# An antibody Fv against Turandot E

The starting design is an antibody Fv that sits across helices and loops of Protein Turandot E from Drosophila sechellia, engaging it with both chains.

Target: QSEAEFTAKSREIAQMFGNPSVDKYTKARNLPALLAFYEKYSSRLRLTPQERNSINNAIRQYKAQRNQQVDGVSAQGGWLFDIIKTAISIIVKAVE

Starting design: VH: EVQLVQSGAEVKKPGESLKISCKGSGYSFTNYLIGWVRQMPGKGLEWMGIIDPSDSDTRYSPSFQGQVTISADKSITTAYLQWSSLKASDTAMYYCARINIEIGMQYWGQGTLVTVSS VL: DIVMTQTPLSSPVTLGQPASISCRSSQSLLKGDDYQWLSWLQQRPGQPPRLLIYDASKRFSGVPDRFSGSGAGTDFTLKISRVEAEDVGVYYCMQSAEFPDTFGGGTKVEIK

Modelled complex:
Amino acid sequence: QSEAEFTAKSREIAQMFGNPSVDKYTKARNLPALLAFYEKYSSRLRLTPQERNSINNAIRQYKAQRNQQVDGVSAQGGWLFDIIKTAISIIVKAVE
Amino acid sequence: EVQLVQSGAEVKKPGESLKISCKGSGYSFTNYLIGWVRQMPGKGLEWMGIIDPSDSDTRYSPSFQGQVTISADKSITTAYLQWSSLKASDTAMYYCARINIEIGMQYWGQGTLVTVSS
Amino acid sequence: DIVMTQTPLSSPVTLGQPASISCRSSQSLLKGDDYQWLSWLQQRPGQPPRLLIYDASKRFSGVPDRFSGSGAGTDFTLKISRVEAEDVGVYYCMQSAEFPDTFGGGTKVEIK
Repeated sequence: QSEAEFTAKSREIAQMFGNPSVDKYTKARNLPALLAFYEKYSSRLRLTPQERNSINNAIRQYKAQRNQQVDGVSAQGGWLFDIIKTAISIIVKAVE
Repeated sequence: EVQLVQSGAEVKKPGESLKISCKGSGYSFTNYLIGWVRQMPGKGLEWMGIIDPSDSDTRYSPSFQGQVTISADKSITTAYLQWSSLKASDTAMYYCARINIEIGMQYWGQGTLVTVSS
Repeated sequence: DIVMTQTPLSSPVTLGQPASISCRSSQSLLKGDDYQWLSWLQQRPGQPPRLLIYDASKRFSGVPDRFSGSGAGTDFTLKISRVEAEDVGVYYCMQSAEFPDTFGGGTKVEIK
């Protein structure tokens, strides 16, 4: 049952973030769903320690920059999707 | 100070082309999206589409796909909205806005009134 | 497309009194655990819109604290605790949860 839930959620993540016909704007707007997925199921993903560290660092950086945009200007500028994009790639590979 | 300054009002005839502009200043232009919104006279707001000026990747509302072209020239920090053949129903106020994808349409241009009549 | 329904259409308010505007979406605007893709805009007469609230309840920079947003999922509310003359205008809710982004029909706030 929890295996079925993980499988269903993994398929949703792959279809959203691993599908090249889904544009980058749609992926960016569903990023909170990806982060919730990783938080809940990260222990079930087959990832190397280096991959886990990379994803965790990217999520930390993303959340820190998101919190710094109270007036709409981040300390580094740019839109936040680029900070997390490598982590997205790793997670998608792990669920495919 | 973040500013978006749009080109001036236009009076056109049906069938004519038009390109209106939105110049951003006071921020790193390629770090934010630009969106376009239509407001027909006495009506509400309609989302037209967005562009990432860093790579010109665009996304249109289905209602406007094929009806307008959104573009940007990052070298002069300017986004554009253009029609190849205007219709009377294109008469409206057009706004650009700077978008942070997590927050939304943070800063707005002053609007460009487009009037299309015979 | 997500349909956004605002009520009331018009809200005449005595100066200094509260105003409350409702927005309902045809689908949940929640993504993940806690992000609500709902914002509120103000358009004063003859002016462009301006952002007031994002993520359903977070005030944008420079927005006075008499403006507050609440709600989740499909039901959202904008409140003005004490209406001032400069608050006259049309207020729009907007969703960015699903493409294309859509606006509510607007609520006109006016002083009676």

Numbering is sequential along each chain, and residues without a heavy-chain or light-chain label belong to the target. Heavy-chain CDR-H2 meets D23, K24 and Y25, CDR-H3 reaches Y62, W79 and L80, and the light chain covers R29 and P32. Structures and outcomes alike are computed rather than measured, with each effect drawn from a comparison of predicted interfaces.

## The loops around K24 to P32

The first mutant combines heavy-chain Y32I with light-chain G32W and S96I. The original residues respectively hydrogen-bond to the G72 backbone, graze P32 and graze R29. Swap in all three and the design ends up a weaker predicted binder. The isoleucine finds no steady partner, the tryptophan lies against P32, L35, Y62 and R66, and the pose shifts, perhaps to accommodate that bulk.

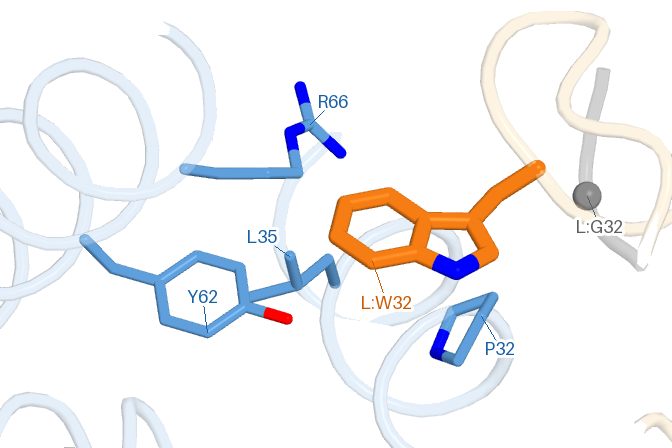
Light-chain G32W near P32, L35, Y62 and R66, with the old binder overlaid on the new pose, old side chain gray, new orange and target residues blue. These views use one predicted model apiece and draw its polar contacts as dashes; the text follows the consensus of the predictions, so the two can differ.

Heavy-chain R59E reverses a charge that pairs with D23, beside Y25 and T26. Binding-wise, the mutant is predicted to be essentially unchanged. The glutamate faces a like charge but still touches Y25, suggesting that this salt bridge is dispensable.

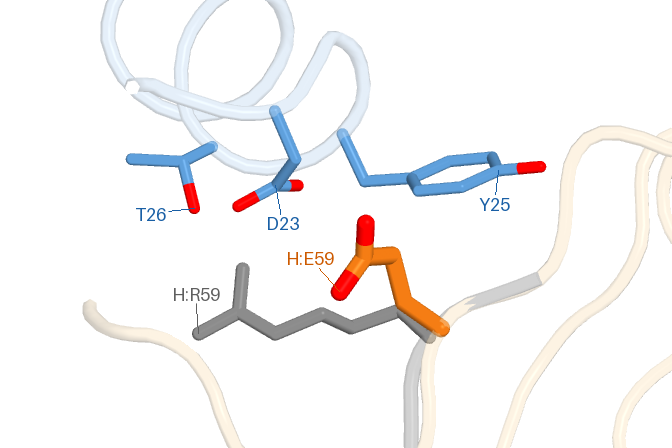
Heavy-chain R59E beside D23, Y25 and T26.

Heavy-chain I101A trims a contact with Y25, A28, R29 and W79, alongside light-chain F60R and S96Q at positions with little or no contact. This mutant is predicted to perform like the running best. Alanine keeps only W79, while the glutamine gains a backbone hydrogen bond with R29, possibly compensating.

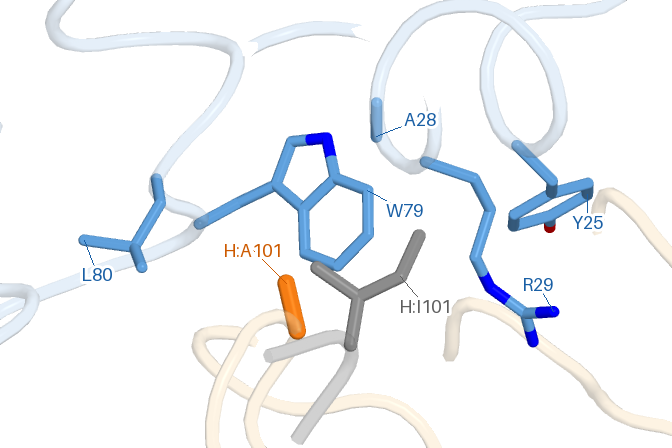
Heavy-chain I101A among Y25, A28, R29 and W79.

Heavy-chain D52W and D57V replace aspartates that hold K24 and Y25, and light-chain G32W accompanies them. The mutant is expected to stick to the target far worse than the running best. No reliable pose emerges; losing acidic groups beside a lysine is one plausible cause.

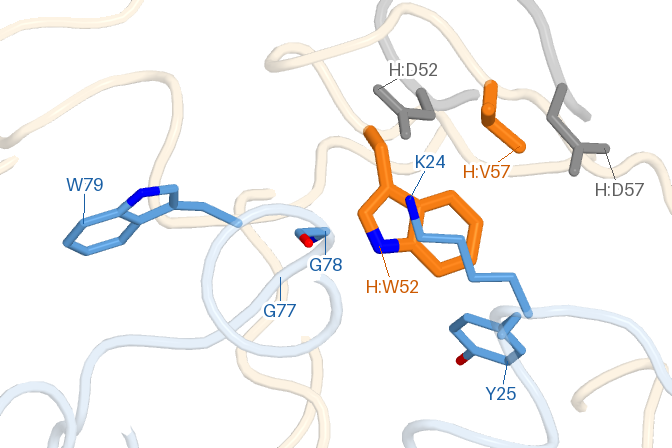
Heavy-chain D52W and D57V near K24, Y25 and W79.

Light-chain K31Q alters a lysine that hydrogen-bonds to N30 and rests on P32. Its predicted effect on binding, judged against the running best, is neutral. Glutamine retains the packing and bonds to the R29 and A33 backbones, so the charge seems unnecessary.

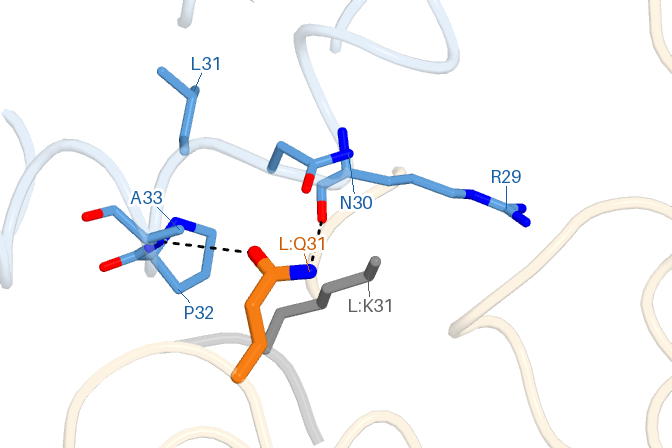
Light-chain K31Q beside R29, N30, P32 and A33.

## The Y62 surface, R29 and D71

Heavy-chain I101P and E102L come with light-chain W37F. The isoleucine touches Y25, A28, R29 and W79, the glutamate hydrogen-bonds to Y62, and the tryptophan bonds to the R29 backbone. With these swaps, the binder is predicted to bind more avidly, and it becomes the running best. Leucine lies against Y62, Q65, R66 and L80, proline makes little contact, phenylalanine keeps R29 and P32, and light-chain D34 gains a salt bridge to R66. A nonpolar side chain may suit the Y62 and L80 surface better than a charge, though no swap is isolated.

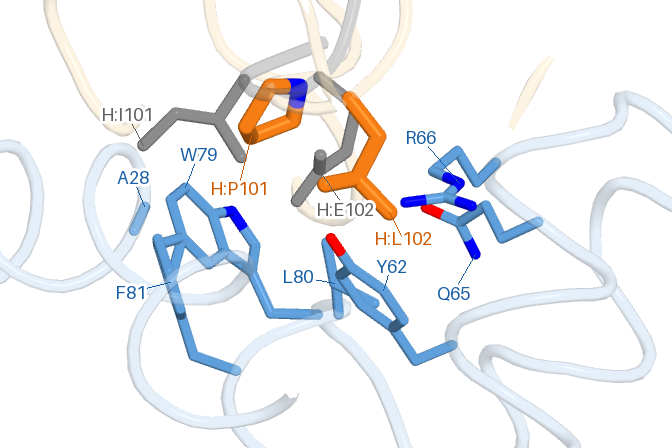
Heavy-chain E102L and I101P near Y62, Q65, R66, W79 and L80.

Heavy-chain L102Q changes that leucine, while light-chain F60L and D101A alter a contact with Q68 and a salt bridge to R29. Swap these in and the design ends up a weaker predicted binder. The Q68 contact survives and glutamine hydrogen-bonds to Y62, but its packing narrows and the R29 bridge disappears. Either loss could be responsible.

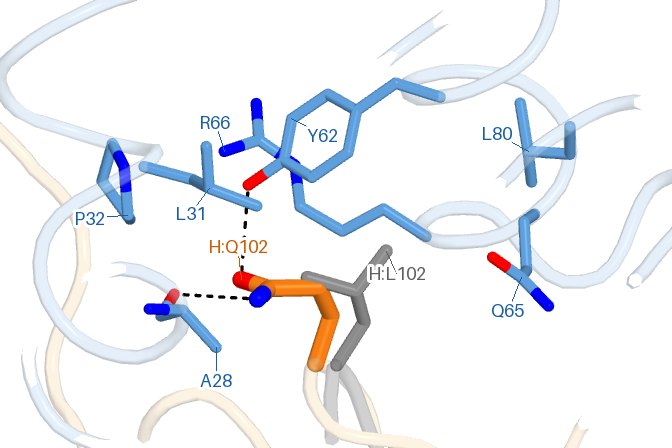
Heavy-chain L102Q among A28, Y62, Q65, R66 and L80.

Light-chain K31Q, K58Y and D101S replace residues that respectively bond to N30, brush R66 and N67, and pair with R29. Binding-wise, the mutant is predicted to be severely impaired. Glutamine keeps P32, tyrosine grazes N67, and serine has no steady contact. The missing R29 salt bridge is again a suspect.

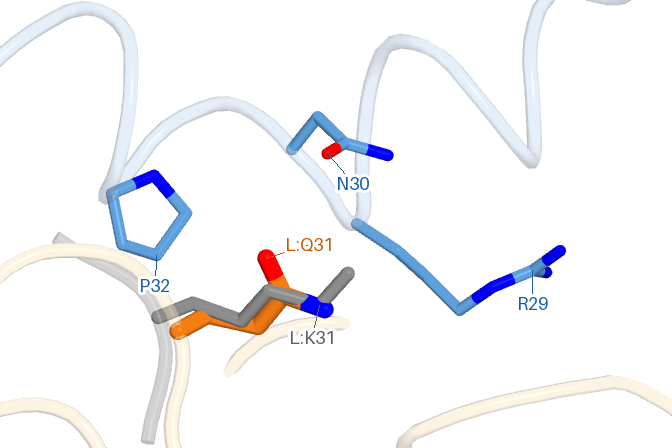
Light-chain K31Q beside R29, N30 and P32.

Heavy-chain D55G and R98V replace the salt-bridge partners of K24 and D71, with light-chain A97D at the edge of R29. The modelled mutant underperforms the running best by a wide margin. Both bridges vanish, valine settles on V73, and the pose moves, suggesting that these charge pairs help position the Fv.

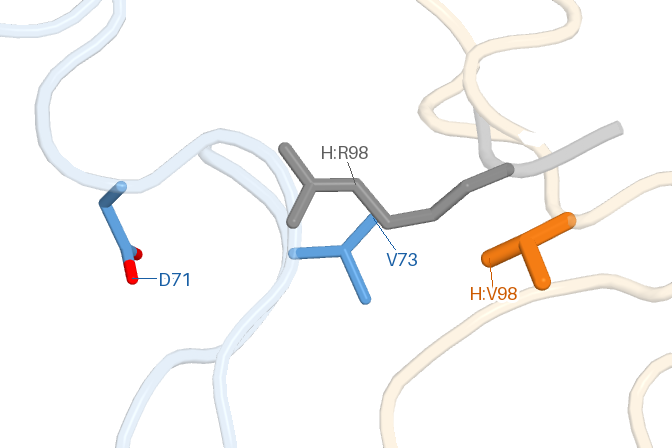
Heavy-chain R98V near D71 and V73.

Light-chain D33R, A97W and F99Y alter an acid near E39, an alanine grazing R29, and a ring against Y25 and R29. The mutant is expected to stick about as well as the running best. Arginine pairs with E39 and tyrosine hydrogen-bonds to R29, but contacts around W79 rearrange, perhaps offsetting those gains.

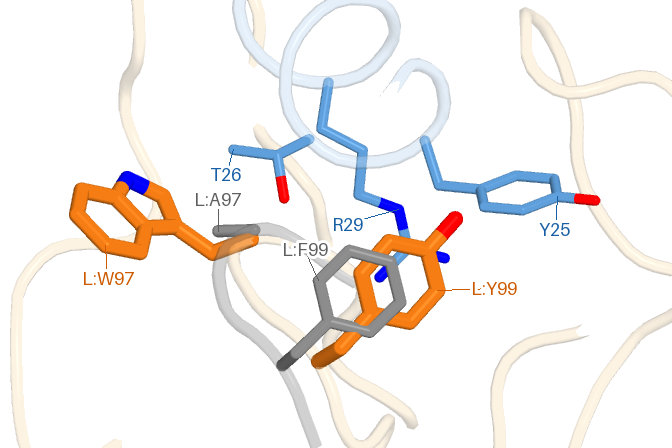
Light-chain F99Y and A97W beside Y25, T26 and R29.

## The D71 to W79 loop and the CDR-L1 edge

Heavy-chain N31I and D57F change residues touching G78 and the K24–Y25 pair, while light-chain K31Y changes the partner of N30. The predicted effect on binding is a large reduction. Without a dependable pose, contacts cannot explain it, although all three swaps trade polar groups for more hydrophobic ones.

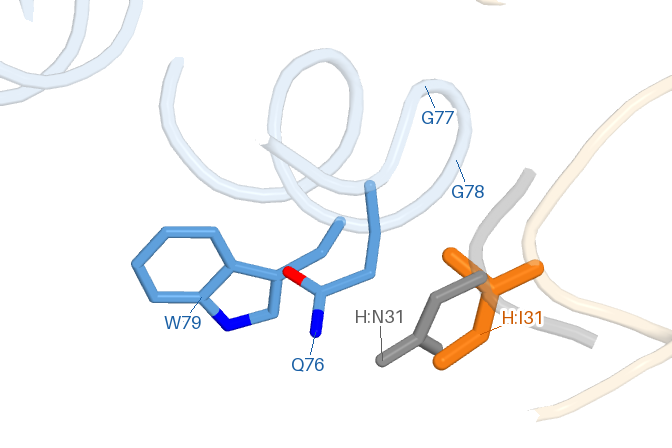
Heavy-chain N31I near Q76, G77, G78 and W79.

Heavy-chain L33K and L102Y replace the leucines on Y25 and W79 and on the Y62 surface, and light-chain D34W replaces the partner of R66. With these, the binder is expected to bind far less avidly. Its placement is again uncertain. A buried charge, crowding or the lost salt bridge could each contribute.

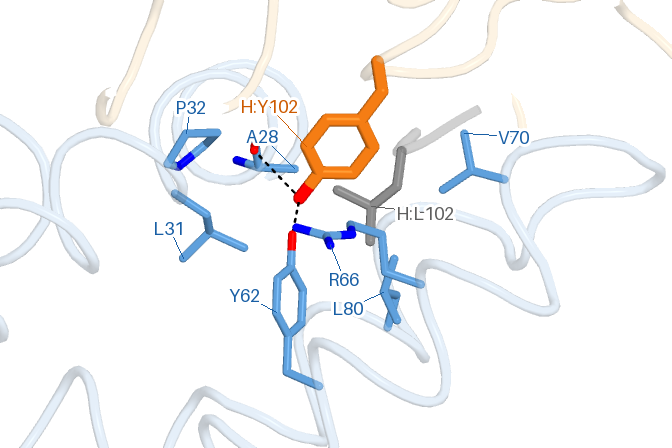
Heavy-chain L102Y among L31, Y62, R66 and L80.

Heavy-chain N31W and T58W join light-chain F99P, at positions that respectively touch G78, graze Y25, and lie against Y25 and R29. Swap them in and the design ends up a much weaker predicted binder. Heavy-chain W31 reaches Q76 and W79, but the proline loses Y25 and heavy-chain D52 loses contacts with K24 and Y25. Disturbing that patch probably outweighs the new packing.

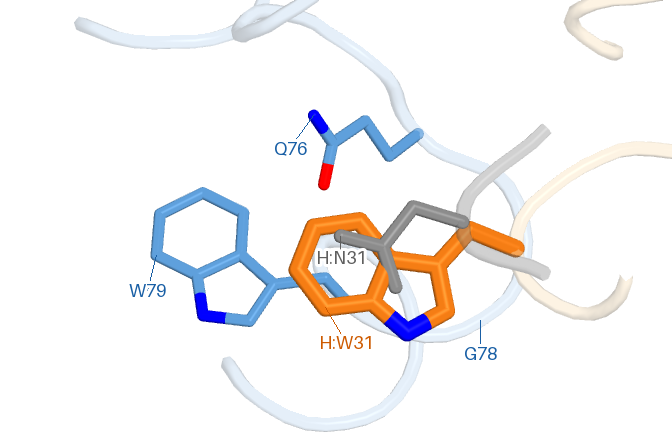
Heavy-chain N31W beside Q76, G78 and W79.

Heavy-chain Y32F removes a hydroxyl from a residue bonded to D71, light-chain D33Y replaces the acid near E39, and light-chain F37W restores tryptophan beside R29. In the prediction, binding is slightly improved, and all three swaps carry forward. Phenylalanine rests on D71 and G72, while tyrosine and tryptophan bond to the A36 and R29 backbones. These bonds, or relief of repulsion from E39, may explain the gain.

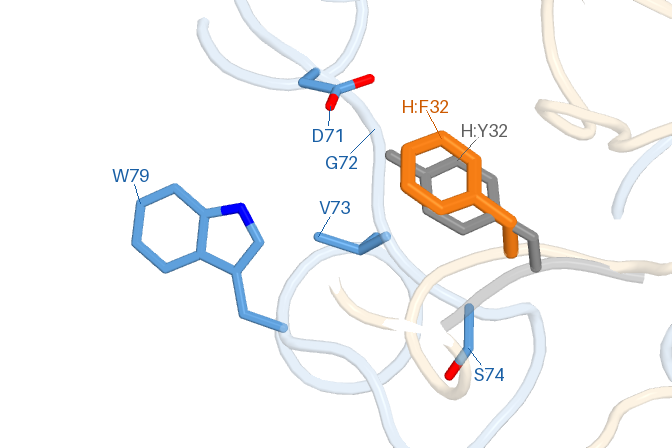
Heavy-chain Y32F near D71, G72 and V73.

Heavy-chain I51M and R98H alter a residue grazing Y25 and the partner of D71, together with light-chain G32W near P32. The mutant is predicted to fall far short of the running best. Methionine adds little, histidine loses D71, and tryptophan reaches K9, A33, A36 and F37 while its neighbours lose hydrogen bonds. Both the broken salt bridge and crowding in CDR-L1 are plausible causes.

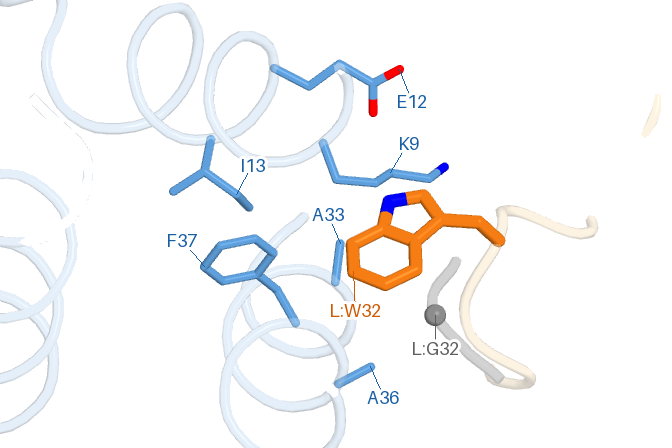
Light-chain G32W near K9, A33, A36 and F37, with the old binder overlaid on the new pose.

## CDR-H2 and CDR-H3 around W79

Heavy-chain D52I replaces an aspartate that pairs with K24 and makes a backbone hydrogen bond with Y25. The mutant is expected to stick worse than the running best. Isoleucine touches K24 and W79 but forms neither polar link, and heavy-chain D57 also loses contacts. The aspartate appears to organise this patch.

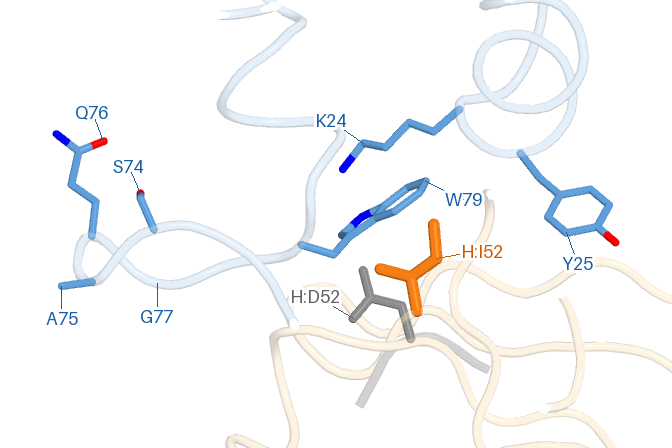
Heavy-chain D52I beside K24, Y25 and W79.

Heavy-chain F32Y and P101I and light-chain Y33E change residues touching D71 and G72, F81, and A36, respectively. The computed effect on binding is neutral. Tyrosine bonds to the V73 backbone, isoleucine meets A75, and glutamate makes little contact. New contacts along the target loop may balance the losses.

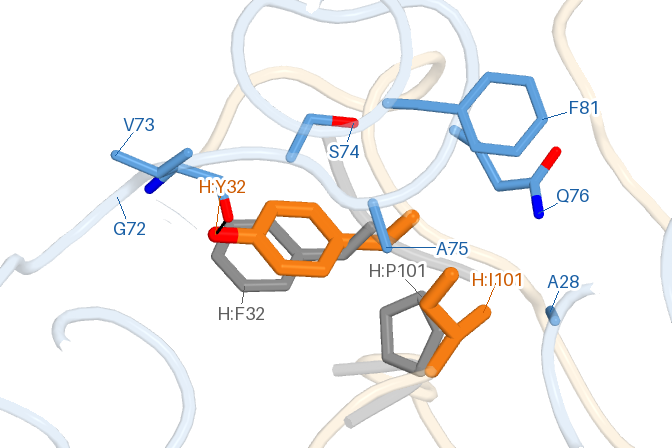
Heavy-chain F32Y and P101I near G72, V73, A75 and F81.

Heavy-chain P101Y replaces the proline resting on F81. With it, the prediction suggests, the binder may well bind slightly more avidly, and the swap is kept. Tyrosine lies against L31, Q65, W79 and L80 and hydrogen-bonds to Q65. Its ring and hydroxyl seem to suit a hydrophobic patch with a polar edge.

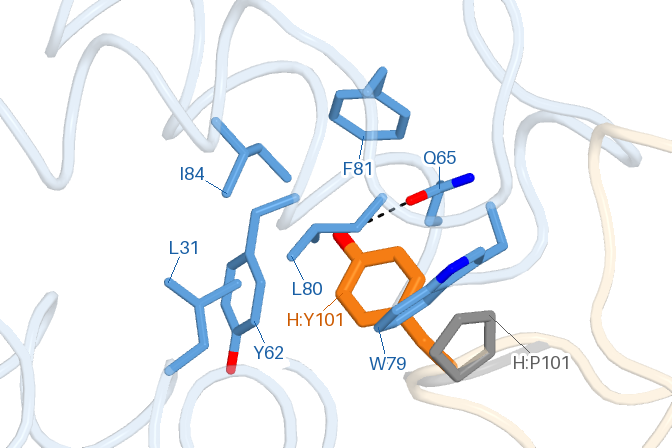
Heavy-chain P101Y among L31, Q65, W79, L80 and F81.

Heavy-chain L102V shortens the side chain on Y62, Q65 and R66. Swap it in and the design ends up a far weaker predicted binder. Valine keeps Y62 and R66 but misses Q65, and heavy-chain Y101 loses L31. Reach and shape apparently matter here as well as hydrophobicity.

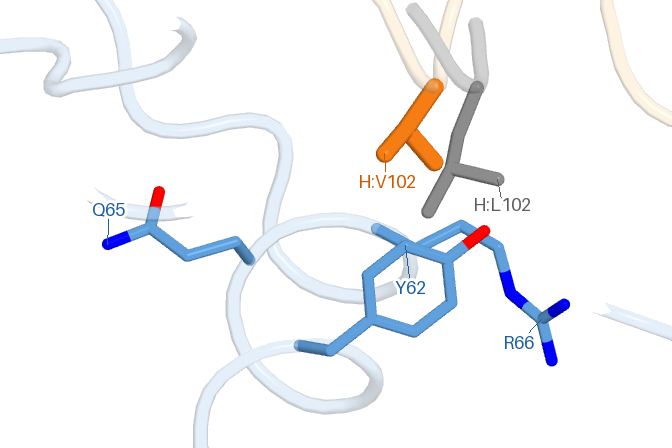
Heavy-chain L102V beside Y62, Q65 and R66.

## The whole interface

The best design carries heavy-chain Y32F, I101Y and E102L and light-chain D33Y. Its interface is confidently modelled, and it is predicted to bind far better than the start.

Final design: VH: EVQLVQSGAEVKKPGESLKISCKGSGYSFTNFLIGWVRQMPGKGLEWMGIIDPSDSDTRYSPSFQGQVTISADKSITTAYLQWSSLKASDTAMYYCARINYLIGMQYWGQGTLVTVSS VL: DIVMTQTPLSSPVTLGQPASISCRSSQSLLKGYDYQWLSWLQQRPGQPPRLLIYDASKRFSGVPDRFSGSGAGTDFTLKISRVEAEDVGVYYCMQSAEFPDTFGGGTKVEIK

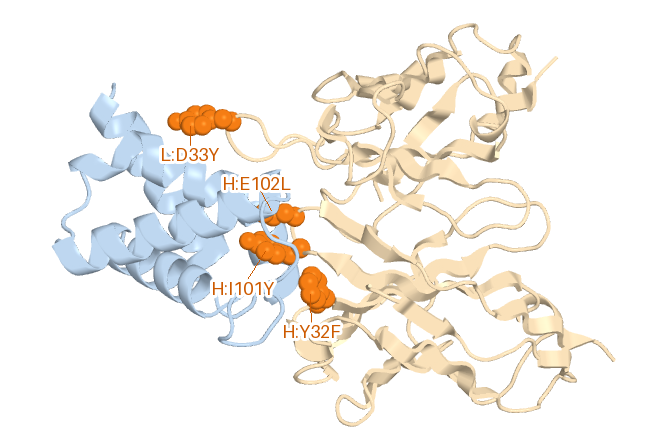
The final complex, with the target pale blue, the binder pale orange and side chains that differ from the start as orange spheres.

The predictions favor well-fitted CDR-H3 packing: leucine at heavy-chain 102 against Y62, Q65 and R66, and, more modestly, tyrosine at heavy-chain 101 against L31, Q65, W79 and L80. They also favor aspartate at heavy-chain 52 beside K24 and Y25. Single swaps support each of these choices.

Combined swaps suggest, less directly, keeping the acids at heavy-chain 55 and 57 for K24, aspartate at light-chain 101 for R29, arginine at heavy-chain 98 for D71, and an aromatic ring at light-chain 99 against Y25. The positive charges at heavy-chain 59 and light-chain 31 appear optional. The predictions argue against shortening heavy-chain L102, replacing the CDR-H2 aspartates with hydrophobic residues and, though it is seen only in combinations, placing tryptophan at light-chain 32.